Interviewer: A tryptophan sits on a helix of the target, amid hydrophobic and charged side chains, and a 65-residue minibinder is modelled against it. The target is an HTH hxlR-type domain-containing protein from an unclassified Mesorhizobium.

The target sequence: MQSETRKPATVADESGAGRPAATVEDGVPAQAKKRNPTLLRLLAGRWKCEIMLLLAERTRRFGELRRNLPGVTQQMLATQLRALEANGLVERTVHAETRPRVEYCLTPAGYALQPIFDEIDRWCDAHWDAVAAKDGDEGGTPG

The starting binder: SKLSEEEKKEIIKDQLISIERIIGKGKKVIENADGNKKIIKAVIELVSYYVKQFLEHIKKILKSN

The predicted pose of the binder on its target:
Amino acid sequence: MQSETRKPATVADESGAGRPAATVEDGVPAQAKKRNPTLLRLLAGRWKCEIMLLLAERTRRFGELRRNLPGVTQQMLATQLRALEANGLVERTVHAETRPRVEYCLTPAGYALQPIFDEIDRWCDAHWDAVAAKDGDEGGTPG
Amino acid sequence: SKLSEEEKKEIIKDQLISIERIIGKGKKVIENADGNKKIIKAVIELVSYYVKQFLEHIKKILKSN
């Protein structure tokens, strides 16, 4: 019954070509992060952190992102990706083929934010069972 | 079933530590941004957003039970 305000706003404007390994730290590549995507959504109802963590693992297409984000609608995912692209954190690439393939990856700026996402992910992983059990009761009485 | 009072304290304690770490990591990204306004703005918005979410989550934990 405490109301939670949800006012995320991200603005970015540079789409850097920068590329390759996207080494934000000591040459270590974006490591495979084991995460609980559901907990990140439970914390905020926002998909941006989870999208960024998925893209840190590898370039992905829209359908792949959607399948890894249970509960996200196509319109919601498109809106979030558009915002991340506008912020300069995600790059959208269209491959001109018989049937165009659209892929998303992190920009250098997106990788620079990775240590922040890693800490959020660590906290979520450490407490997933306790928090997920509570969320499973959300229909009941929060207290 | 429900979180014990000790479990609540542990989660809140670690979440407060996480908030401090998120802020600290944000400061380092800003320091390394060398005046890049896009990165600085993104860090401020991101850190502010998640610190707020973590604080709201602490409030929810305190109200459970």

Where is that tryptophan?

Designer: It is the target's Trp123, facing both binder helices, with Glu119, Arg122 and His127 nearby. Every structure and binding outcome here is computed, and none is measured.

Interviewer: The first trial is p.Lys38Tyr. This lysine, on the binder's second helix, grazes the target's Asn87 and Gly88. Is binding predicted to be more or less avid?

Designer: Much less avid, it seems. No reliable pose emerges, and such faint original contacts don't explain the drop. The starting binder remains the parent sequence, the best so far.

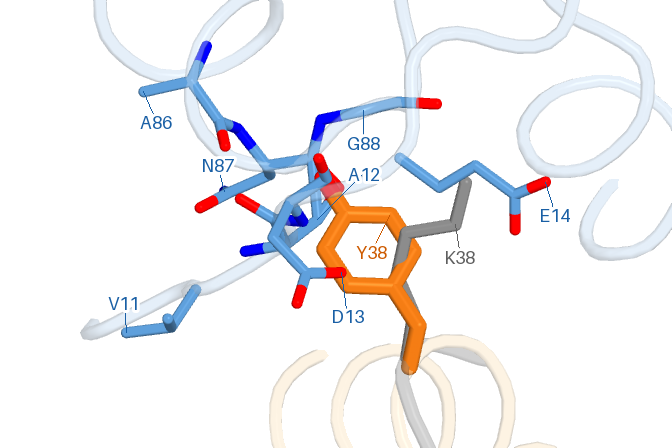
Binder edit p.Lys38Tyr, overlaid on the earlier pose near the target's Ala86, Asn87 and Gly88, with the old side chain gray, the new orange and target residues blue. The close-ups each come from a single predicted structure, whose polar contacts are dashed; a bond that most other predictions lack is treated as absent in the text.

Interviewer: In p.Asp14Ile/p.Ser64Phe, the first helix's Asp14 starts with a salt bridge to the target's Arg122, a hydrogen bond to His127 and packing against Trp123. Binder Ser64 touches the target's Lys134. Does the variant enhance predicted binding?

Designer: No, it reduces it, and the placement is uncertain. Isoleucine cannot make those polar bonds, though either edit could be responsible.

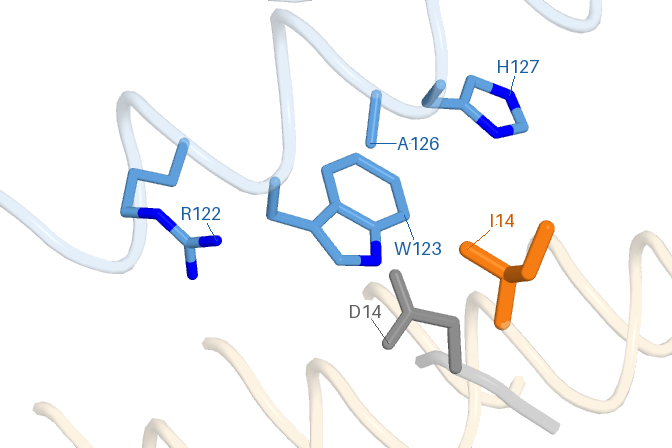
Binder edit p.Asp14Ile beside the target's Arg122, Trp123 and His127.

Interviewer: Binder Ser18 hydrogen-bonds to the target's Glu119 and lies against Trp123. Is modelled binding worse or better with p.Ser18Arg?

Designer: Far worse, with no dependable pose. Arginine might pair with Glu119, but it is probably too large here, and the target's Arg122 could repel it.

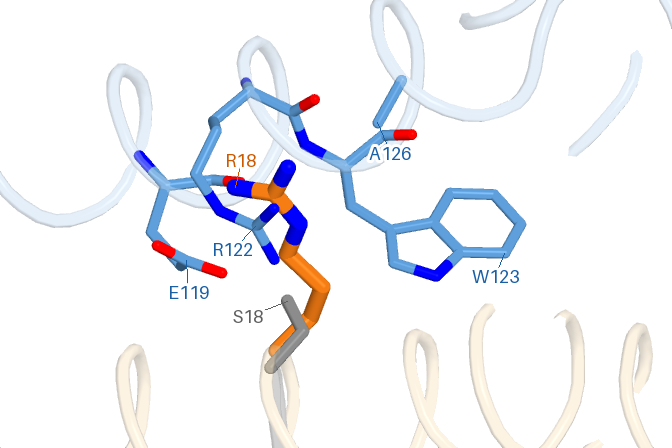
Binder edit p.Ser18Arg, overlaid on the earlier pose by the target's Glu119, Arg122 and Trp123.

Interviewer: With p.Asp14Glu/p.Lys52Ser, one edit lengthens the acid paired with the target's Arg122, and the other replaces a lysine with no steady target contact. Is predicted binding gained or reduced?

Designer: Reduced, and the pose is unresolved. Both replacements of Asp14 suggest that its length and charge matter together, but each comes with another edit.

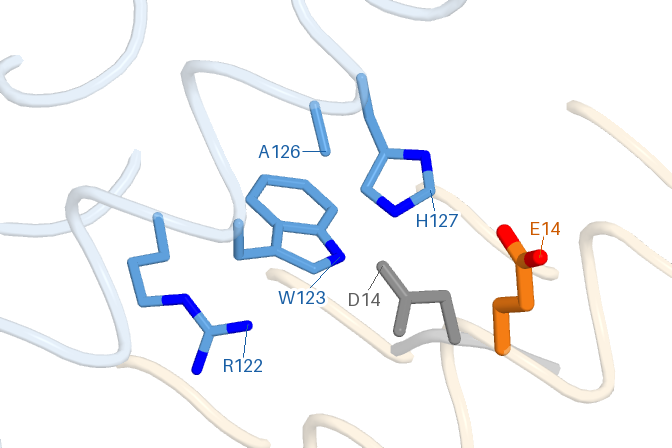
Binder edit p.Asp14Glu near the target's Arg122 and His127.

Interviewer: Binder Arg21 forms a salt bridge with the target's Glu119, close to the like-charged Arg122. Does modelled binding survive p.Arg21Trp intact?

Designer: No, it weakens sharply, leaving no trustworthy pose. The salt bridge is probably worth more than relief from that repulsion.

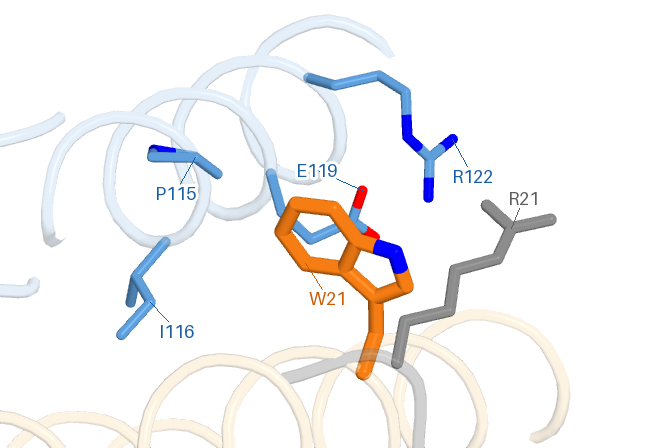
Binder edit p.Arg21Trp near the target's Glu119 and Arg122.

Interviewer: Gln53, on the binder's second helix, only brushes the target's Leu43. Is p.Gln53Trp predicted to be a stronger binder?

Designer: Yes, stronger, and it becomes the parent sequence. The new ring rests on the target's Leu42 and Trp123, probably covering hydrophobic surface that glutamine leaves underused. The binder shifts: its Tyr50 reaches Leu42, while its Val43 leaves the target's Leu113 and its His57 leaves Trp123.

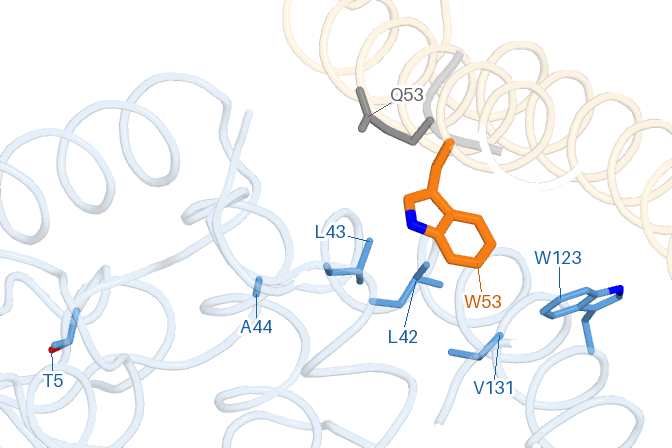
Binder edit p.Gln53Trp among the target's Leu42, Leu43 and Trp123.

Interviewer: Next door, binder Phe54 leans on the target's Trp123. After p.Phe54Tyr, is predicted binding more or less avid?

Designer: Far less avid, with no convincing placement. The added hydroxyl may be crowded or lack a polar partner there.

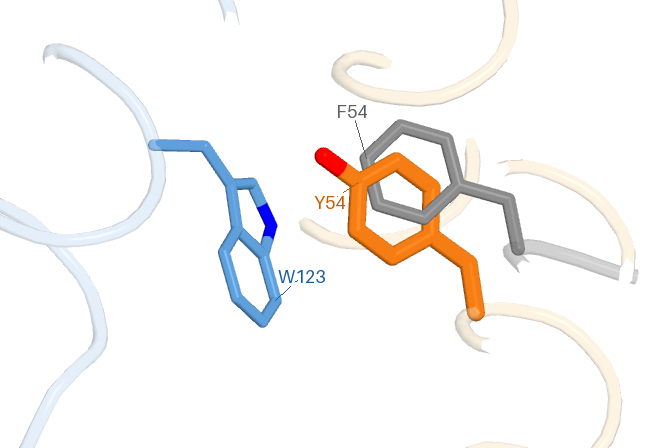
Binder edit p.Phe54Tyr beside the target's Trp123.

Interviewer: In this parent sequence, Lys38 hydrogen-bonds to the backbone of the target's Ala86 and rests on Asn87. Does p.Lys38Tyr enhance modelled binding here?

Designer: No, it reduces it. Tyrosine keeps the Asn87 contact but loses the hydrogen bond, so lysine's flexible reach may matter. Binder Tyr49 also loses a hydrogen bond to the backbone of the target's Leu42, although it meets the target's Ala44 and binder Trp53 meets the target's Leu39.

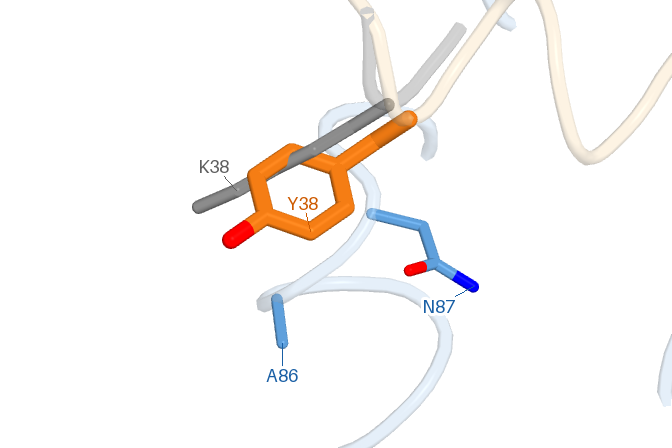
Binder edit p.Lys38Tyr beside the target's Ala86 and Asn87.

Interviewer: Take p.Arg21Phe/p.Leu46Val. Binder Arg21 still pairs with the target's Glu119, and binder Leu46 sits against the target's Ile116 and Phe117. Is predicted binding worse or better?

Designer: Much worse, and no pose is reliable. Another ring replaces the salt-bridging arginine, and the shorter valine may underfill its site. Their shares can't be separated.

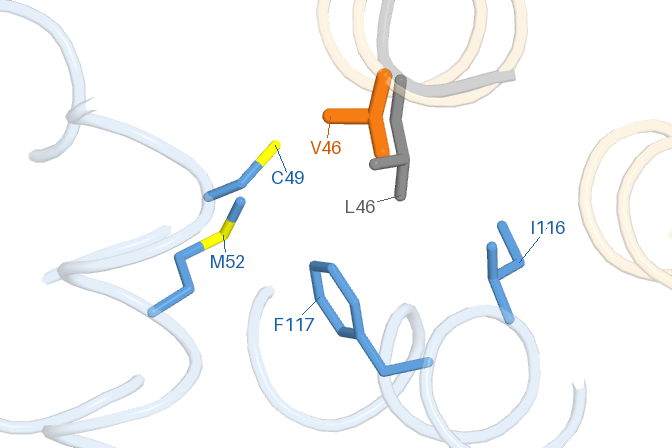
Binder edit p.Leu46Val, overlaid on the earlier pose near the target's Cys49, Met52, Ile116 and Phe117.

Interviewer: Binder Tyr50 contacts the target's Leu42 and Ile120. Is modelled binding gained or reduced with p.Tyr50Leu?

Designer: Gained, and the edit joins the parent sequence. Leucine keeps Ile120 but gives up Leu42, and binder Lys25 comes off the target's Glu119. Contacts alone don't explain the gain; perhaps a smaller, wholly nonpolar side chain fits better beside binder Trp53.

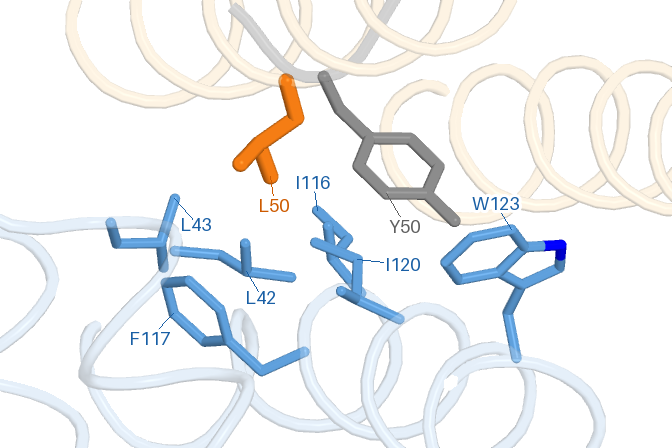
Binder edit p.Tyr50Leu near the target's Leu42, Phe117 and Ile120.

Interviewer: Binder Tyr49 now lies against the target's Leu43 and Arg46. Does predicted binding survive p.Tyr49Trp intact?

Designer: No, it weakens greatly. The new ring touches the target's Leu42 and Leu43 and leaves Arg46, while binder Trp53 trades Leu42 for the target's Leu39. The neighbouring tryptophans may compete for space.

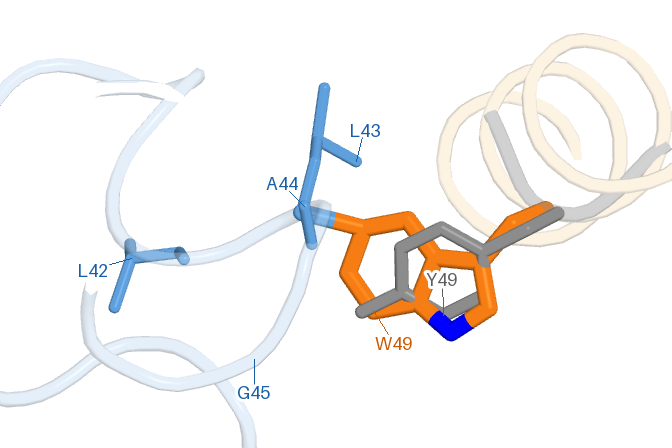
Binder edit p.Tyr49Trp near the target's Leu42 and Leu43, with the old binder overlaid on the new pose.

Interviewer: Binder Lys38 now just skims the target's Ala86 and Asn87. Is p.Lys38Ile expected to be a stronger binder?

Designer: No, a much weaker one, without a credible pose. Those light contacts explain little, but the results with tyrosine and isoleucine suggest that this edge prefers a flexible, charged side chain.

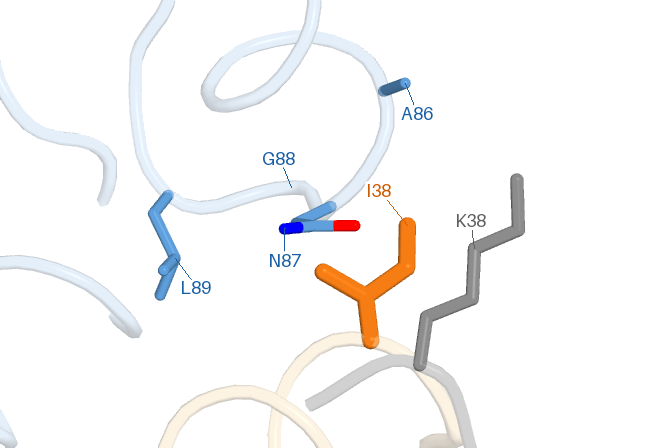
Binder edit p.Lys38Ile, overlaid on the earlier pose by the target's Ala86, Asn87 and Gly88.

Interviewer: In p.Ala42Gly/p.Glu45Asp, binder Ala42 starts by grazing the target's Leu89, and binder Glu45 has no lasting target contact. Is modelled binding more or less avid?

Designer: More avid, it seems, so both edits enter the parent sequence. The glycine brushes the target's Asn87, and the aspartate makes no steady contact. Binder Leu50 takes over the target's Phe117 from binder Leu46, and binder Tyr49 leaves the target's Leu43. The smaller residues may let the helix settle differently, but neither earns the credit alone.

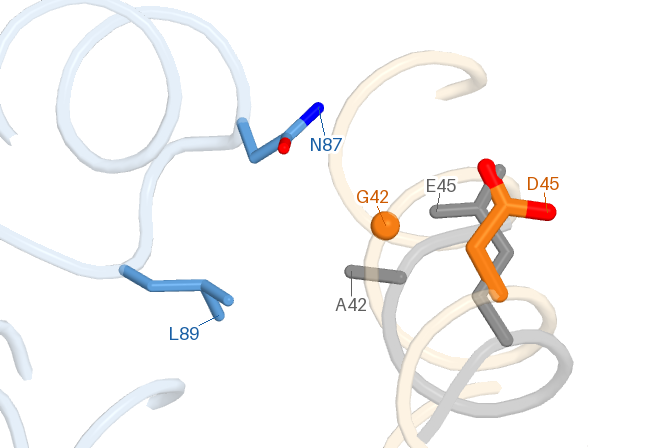
Binder edits p.Ala42Gly/p.Glu45Asp near the target's Asn87 and Leu89.

Interviewer: Binder Leu46 now rests on the target's Met52. Does p.Leu46Ile enhance predicted binding?

Designer: No, it is essentially unaltered, and the parent sequence keeps leucine. Isoleucine meets the target's Cys49 instead, while binder Ile22 loses the target's Ile120. One hydrophobic fit apparently substitutes for another of the same size.

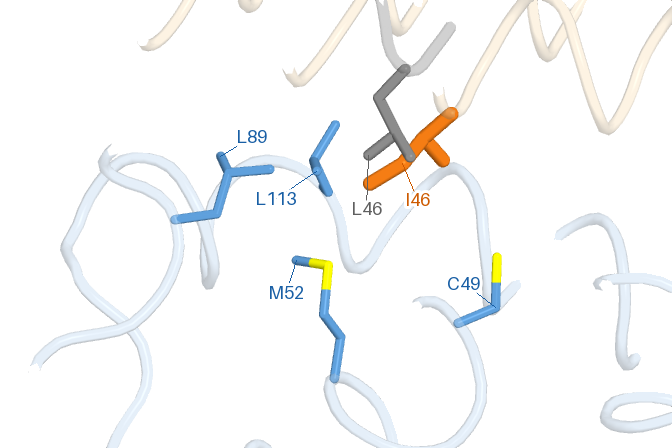
Binder edit p.Leu46Ile near the target's Cys49 and Met52.

Interviewer: Binder His57 touches the target's Leu42. Is modelled binding worse or better with p.His57Leu?

Designer: Better, and the edit passes into the parent sequence. Leucine keeps Leu42 and adds the target's Trp128, hydrophobic neighbours that probably suit it better than they suit polar histidine.

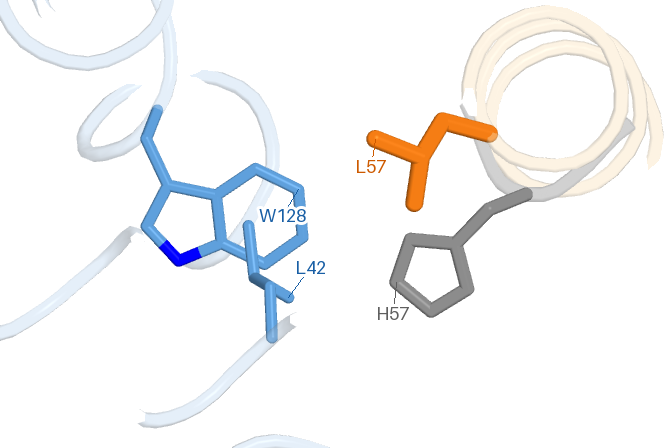
Binder edit p.His57Leu beside the target's Leu42 and Trp128.

Interviewer: For p.Lys2Glu/p.Phe54Leu, Lys2 in the binder's opening loop hardly touches the target's Lys134, while binder Phe54 lies on the target's Ile120 and Trp123. Is predicted binding gained or reduced?

Designer: Reduced. The glutamate only grazes Lys134, and Leu54 has no steady target contact. Binder Leu3, Leu46 and Leu50 pick up the target's Lys134, Phe117 and Ile120 respectively, apparently without compensating. Losing the ring is the likelier cause, though the edits aren't tested separately.

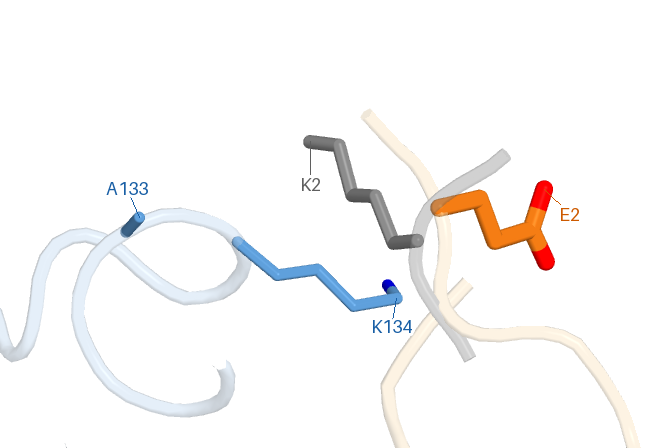
Binder edit p.Lys2Glu near the target's Ala133 and Lys134.

Interviewer: Which design comes out best?

Designer: The one carrying p.Ala42Gly/p.Glu45Asp/p.Tyr50Leu/p.Gln53Trp/p.His57Leu. It is predicted to bind far better than the starting binder, with a confidently modelled interface.

Its sequence: SKLSEEEKKEIIKDQLISIERIIGKGKKVIENADGNKKIIKGVIDLVSYLVKWFLELIKKILKSN

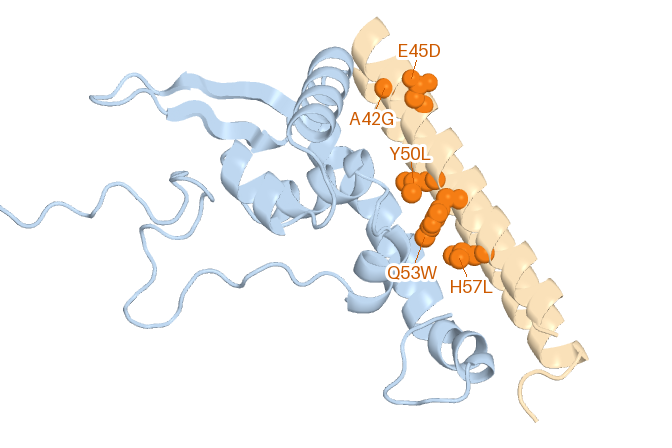
The final complex, with the target pale blue, the binder pale orange and side chains that differ from the start as orange spheres.

Interviewer: What does this target want from a binder?

Designer: The predictions favor a closely fitted hydrophobic face on the binder's second helix. Trp53 covers the target's Leu42, Leu43, Arg46 and Ile120, and Phe54 meets its Ile120 and Trp123. Leucines suit binder position 50, against the target's Cys49 and Phe117, and position 57, against its Leu42 and Trp128. Binder position 46 takes leucine or isoleucine.

On the first helix, they favor polar partners: Asp14 for the target's Arg122 and His127, a small Ser18 for its Glu119 and Arg122, and Arg21 for its Glu119. They also favor keeping binder Lys38 and Tyr49, and adopting Gly42 and Asp45 as a pair.

They argue against arginine at binder position 18, aromatic rings at 21, tyrosine or isoleucine at 38, tryptophan at 49 and tyrosine at 54. Replacing Asp14 or shrinking Phe54 also looks unfavorable, though that evidence comes only from paired edits.